# Mutating an antibody Fv against a bacterial DUF2249 protein

The target was a small bacterial protein containing a DUF2249 domain. The antibody's site spanned two helical stretches and their neighboring loops, with exposed hydrophobic side chains bordered by charged ones.

Target sequence: MALRWVESMNEIQLDNRGLHPPEPMIRILEALDNMNGPGKLTAIMERQPRFLFPELETRGLRYTCEPNGEGYLLTVERDA

Starting Fv: VH: EVQLVQSGAEVKKPGASVKVSCKASGYSITIGFFHWVRQAPGQGLEWMGRIDPRDGDTNYAQKFQGRVTMTRDTSISTAYMELSRLRSDDTAVYYCARFQLYYWGQGTLVTVSS VL: QSVLTQPPSVSEAPRQRVTISCSGSSSKFADDDVHWYQQLPGKAPKLLIYYDDERAAGVSDRFSGSKSGTSASLAISGLQSEDEADYYCAASDSSFKHLVFGGGTKLTVL

All structures and outcomes here were computed, not measured in the laboratory. Each step was compared with the parent, the best design up to that point. Numbering is sequential along each chain; antibody residues are marked VH or VL, and unmarked residues are the target's.

## Step 1: VH Y102H and Y103P

This CDR-H3 pair was predicted to destabilize the complex greatly. Both tyrosines had rested on Pro22, with VH Tyr102 also contacting Phe51 and hydrogen-bonding to Pro21's backbone. The mutant could not be placed reliably. Aromatic rings stack well on proline, so lost packing or a distorted loop may explain this.

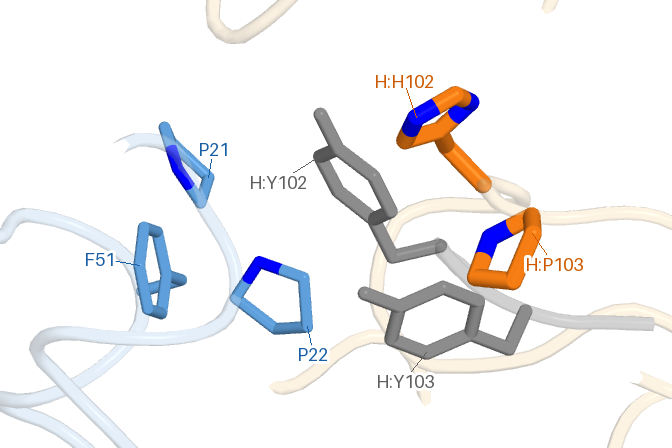
VH Y102H and Y103P near Pro21, Pro22 and Phe51, with old side chains gray, new ones orange and target residues blue. Here and below, any dashes link polar atoms that lie close in one sampled model; only those that persist from model to model count as bonds in the text.

## Step 2: VH I31D

Strong destabilization was predicted for I31D in CDR-H1. The isoleucine had packed against Ile26, Leu29 and Glu30; aspartate left the binding mode uncertain. A carboxylate probably suited neither the hydrophobic surface nor the nearby acid.

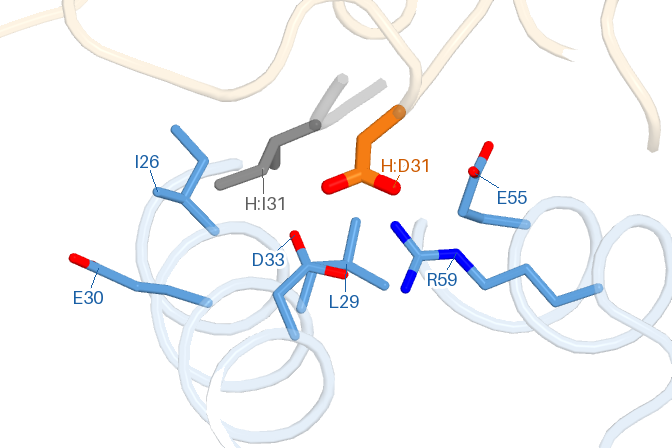
VH I31D near Ile26, Leu29 and Glu30.

## Step 3: VL Y51D and A57Y

These CDR-L2 mutations left predicted stability essentially unchanged. VL Asp51 still touched Arg50 but lost the tyrosine's backbone hydrogen bond and Phe51 contact. VL Tyr57 met His20, as alanine had. The lost contacts were apparently dispensable or offset.

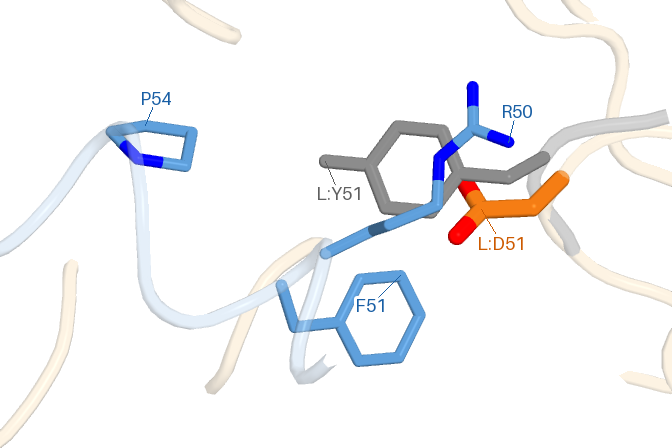
VL Y51D near Arg50 and Phe51.

## Step 4: VH G32A and VL Y51F

Together, these were predicted to destabilize the complex, though no dependable structure emerged. VH Gly32 had grazed Leu29 and Glu55, perhaps leaving little room for a methyl group. VL Phe51 lacked tyrosine's hydroxyl, but step 3 had tolerated that loss, making the glycine mutation the likelier cause.

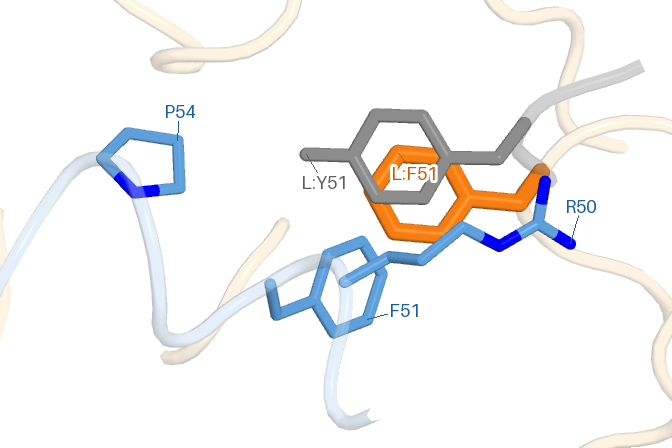
VL Y51F near Arg50 and Phe51.

## Step 5: VL H35W and A56H

The model predicted that this pair would greatly stabilize the complex. Neither original residue had consistently reached the target. VL Trp35, in CDR-L1, packed against Pro21 and Phe51, plausibly a good match for its broad ring, while VL His56 brushed His20 and Pro21. VH Asp52 also gained a hydrogen bond to Thr58. This design became the parent.

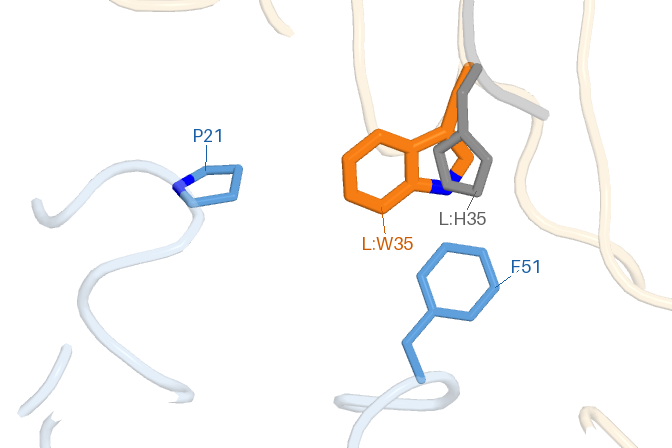
VL H35W near Pro21 and Phe51, with the old binder overlaid on the new pose.

## Step 6: VH F33L and R50Q

These mutations were predicted to destabilize the complex severely. VH Phe33 had covered Pro54, Glu55 and Thr58; leucine kept only the Glu55 contacts, suggesting it was too small. VH Gln50 also lost arginine's faint contact with Thr58, so either could have contributed.

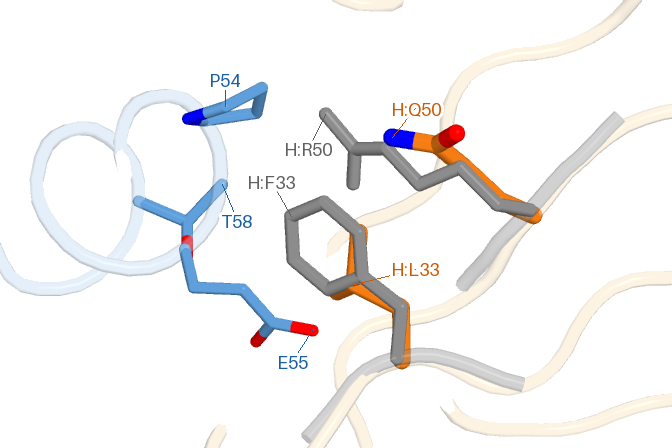
VH F33L and R50Q near Pro54, Glu55 and Thr58.

## Step 7: VH D57E and VL W35H

A large predicted destabilization followed this pair. Restoring VL His35 removed the packing on Pro21 and Phe51. In CDR-H2, VH Glu57 lost aspartate's light touch on Thr58, and the VH Asp52 hydrogen bond disappeared. Both regions may have mattered.

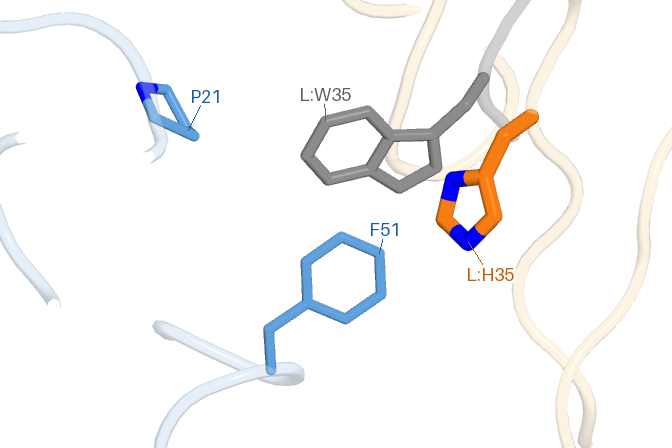
VL W35H near Pro21 and Phe51.

## Step 8: VH G32Y and VL H56S

This combination was predicted to be strongly destabilizing. VH Tyr32 reached Phe51 and Glu55, but the antibody shifted and VH Phe33 lost its hold on Pro54 and Glu55. VL Ser56 only skimmed Pro21. As in step 4, a side chain replacing the glycine may have crowded the interface.

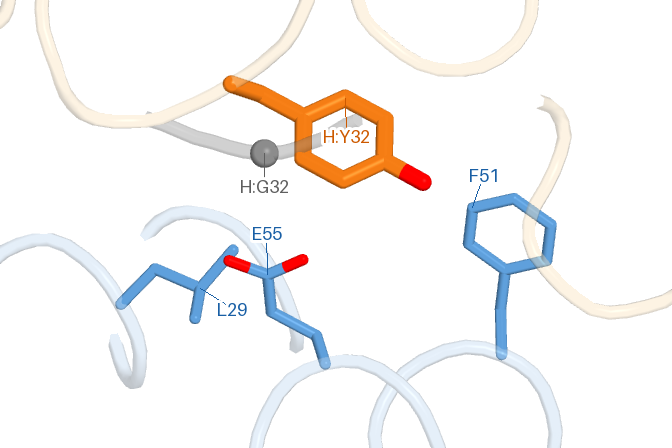
VH G32Y near Leu29, Phe51 and Glu55.

## Step 9: VH I31K and F99I

The complex was predicted to be much less stable with these mutations, and its arrangement was unresolved. VH Ile31 had contacted Leu29 and Glu30, and VH Phe99 had covered Pro22 and Ile26. Adding charge and removing a ring probably both suited this largely hydrophobic patch poorly.

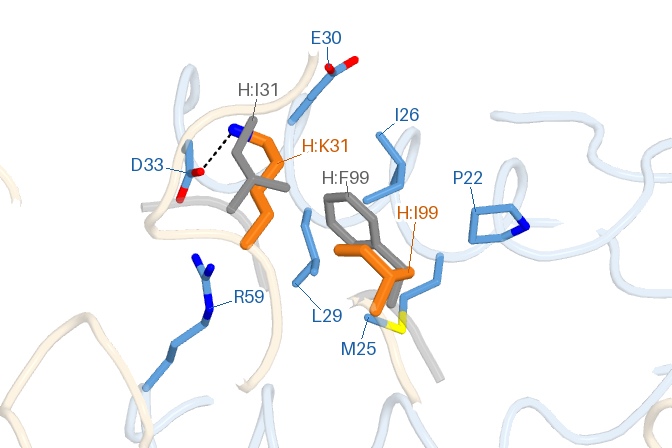
VH I31K and F99I near Pro22, Ile26, Leu29 and Glu30.

## Step 10: VH D57Q

On its own, D57Q was predicted to destabilize the complex sharply. Only a marginal Thr58 contact was lost, too little to explain the result. Since glutamate had also fared badly in step 7, aspartate's short side chain may have supported the loop, and that earlier loss could not be assigned to VL W35H alone.

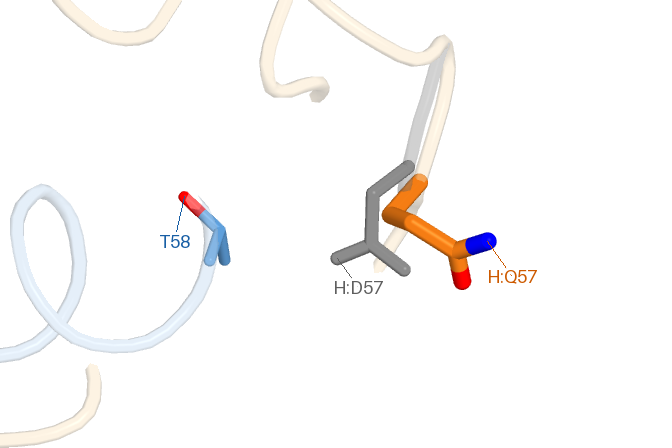
VH D57Q near Thr58.

## Step 11: VL F96R

F96R in CDR-L3 was predicted to stabilize the complex. Phenylalanine had leaned on Arg50, whereas arginine merely grazed Pro54; elsewhere, VL Tyr51 gained contact with Pro21. These changes offered no clear explanation. The mutation was carried forward.

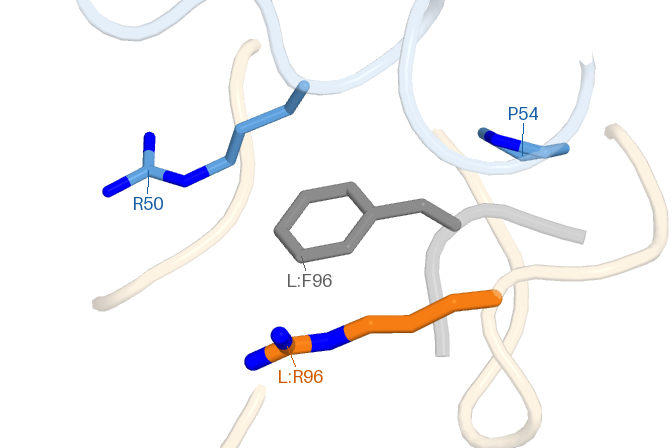
VL F96R near Arg50 and Pro54.

## Step 12: VL K28N and W35H

Destabilization was predicted for this CDR-L1 pair. VL position 28 made no consistent target contact before or after. VL His35 still touched Phe51, but its smaller, more polar ring probably covered it less well than tryptophan.

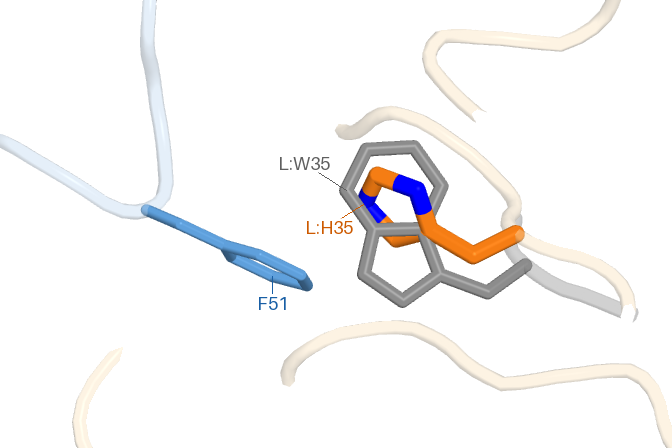
VL W35H beside Phe51.

## Step 13: VH F34I

F34I made little difference to predicted stability. Neither side chain engaged the target, and isoleucine preserved the position's hydrophobic character. A new salt bridge between VL Lys97 and Glu57 brought no evident benefit.

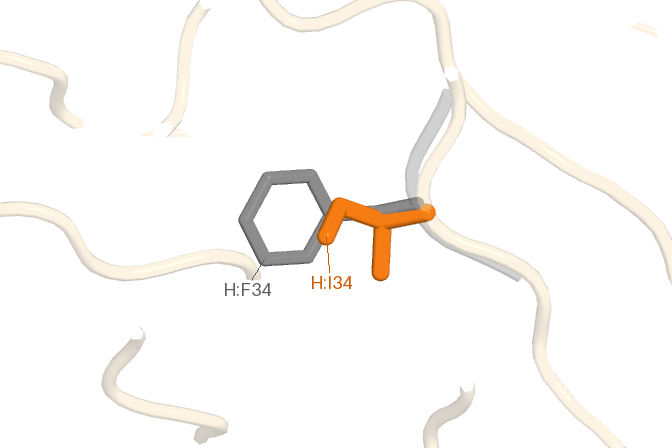
VH F34I, with no target residue close enough to show.

## Step 14: VL S92T

Predicted stability held steady with S92T in CDR-L3. Serine had only brushed Phe51, and threonine made no lasting contact, so little seemed to be at stake.

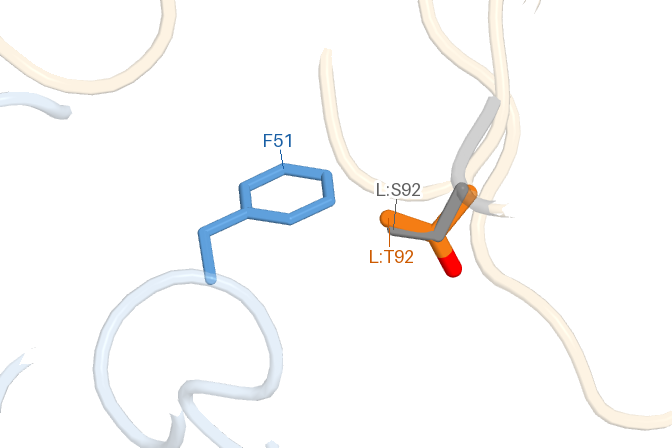
VL S92T near Phe51.

## Step 15: VH F33K and Q100V

This pair was predicted to destabilize the complex markedly. VH Lys33 formed a salt bridge with Glu55 but gave up the ring's packing and the backbone hydrogen bond, while VH Val100 retained contact with Phe51. Alongside step 6, this suggested that the ring's broad coverage mattered more than an added ion pair.

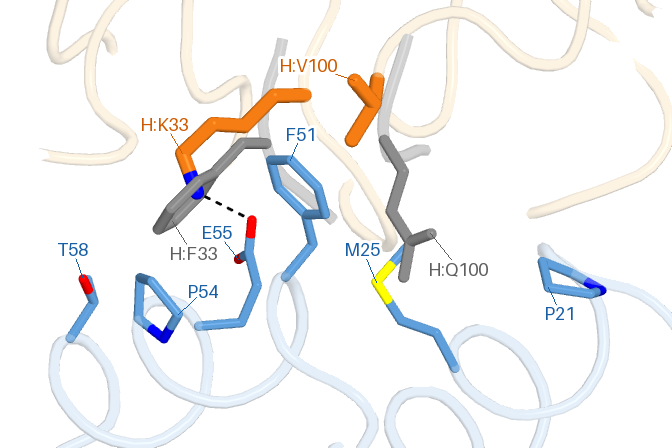
VH F33K and Q100V near Phe51, Pro54, Glu55 and Thr58.

## Step 16: VH Y27H and F99R

Here the prediction was a large destabilization. VH His27 lost tyrosine's contact with Ile26. VH Arg99 abandoned Pro22, Met25 and Ile26 for a hydrogen bond to Gly18's backbone, and the antibody moved. The hydrophobic patch probably could not accommodate the charge.

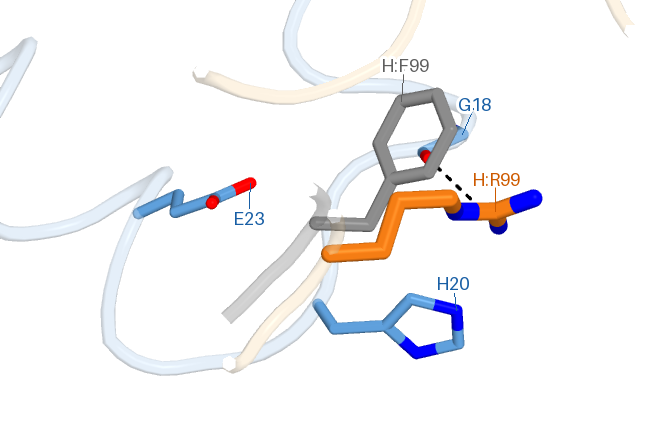
VH F99R near Gly18, His20 and Glu23, with the old binder overlaid on the new pose.

## Step 17: VL D53W and S92W

The two tryptophans were predicted to be about neutral. VL Trp92 added packing on Phe51 and Pro54, while VL Trp53 lost aspartate's salt bridge to Arg47. VL Asp33 and VL Asp52 paired with Arg47 instead, and VL Glu54 let go. Gains and losses may have balanced.

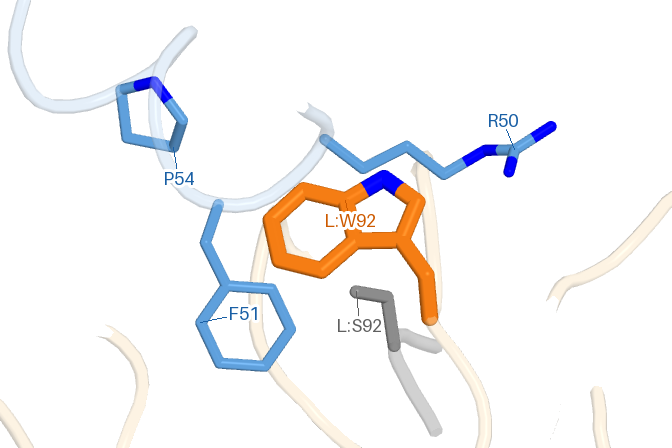
VL S92W near Arg50, Phe51 and Pro54, with the old binder overlaid on the new pose.

## Step 18: VH I31L and L101M

These mutations were predicted to stabilize the complex. VH Leu31 kept the Leu29 and Glu30 contacts, reached Ile26, and took over a backbone hydrogen bond to Arg59 from VH Thr30. Leucine's shape may have fitted the helix better. VH position 101 stayed off the target, but an indirect contribution remained possible. Both were kept.

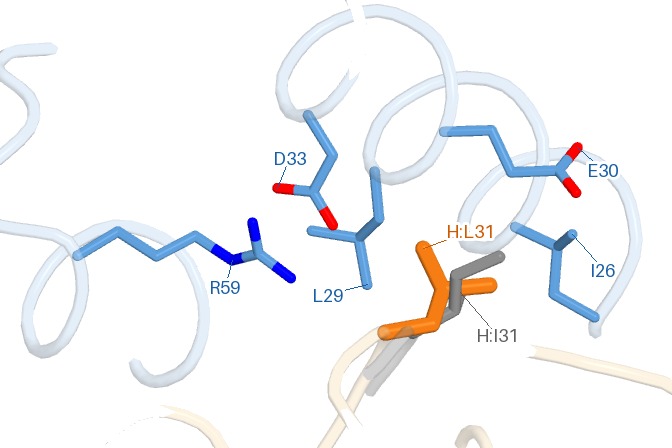
VH I31L near Ile26, Leu29, Glu30 and Arg59.

## The resulting design

The best design carried VH I31L and L101M with VL H35W, A56H and F96R. Its complex was confidently modelled and predicted to be far more stable than the starting one.

Final Fv: VH: EVQLVQSGAEVKKPGASVKVSCKASGYSITLGFFHWVRQAPGQGLEWMGRIDPRDGDTNYAQKFQGRVTMTRDTSISTAYMELSRLRSDDTAVYYCARFQMYYWGQGTLVTVSS VL: QSVLTQPPSVSEAPRQRVTISCSGSSSKFADDDVWWYQQLPGKAPKLLIYYDDERHAGVSDRFSGSKSGTSASLAISGLQSEDEADYYCAASDSSRKHLVFGGGTKLTVL

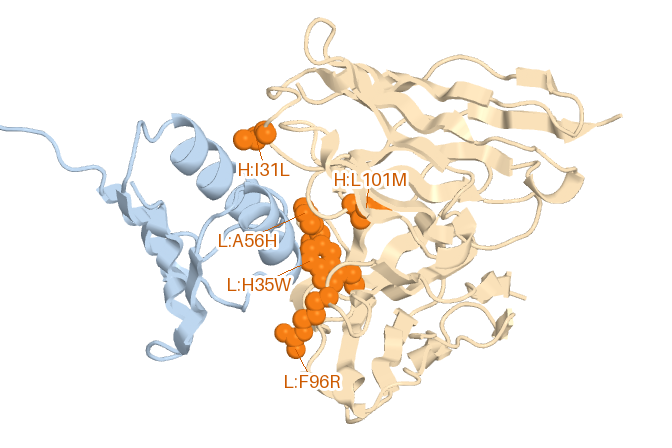
The final complex, with the target pale blue, the antibody pale orange and mutated side chains as orange spheres.

## What this target wants

The predictions favored broad hydrophobic coverage: VH Leu31 against Ile26 and Leu29, VH Phe99 across Pro22, Met25 and Ile26, VH Tyr102 and Tyr103 on Pro22, VH Phe33 over Pro54, Glu55 and Thr58, and VL Trp35 on Pro21 and Phe51. Most of these preferences were inferred from paired mutations.

Polar contacts bordered this core. VL Asp33 paired with Arg50, VL Asp53 and VL Glu54 with Arg47, and VL Lys97 with Glu57, while VL His56 hydrogen-bonded to Pro21's backbone. Arginine was favored over phenylalanine at VL 96, for unclear reasons.

The predictions argued against charges at VH 31, 33 and 99, shrinking the core aromatics, enlarging VH Gly32, and lengthening VH Asp57, even though the last two residues scarcely touched the target.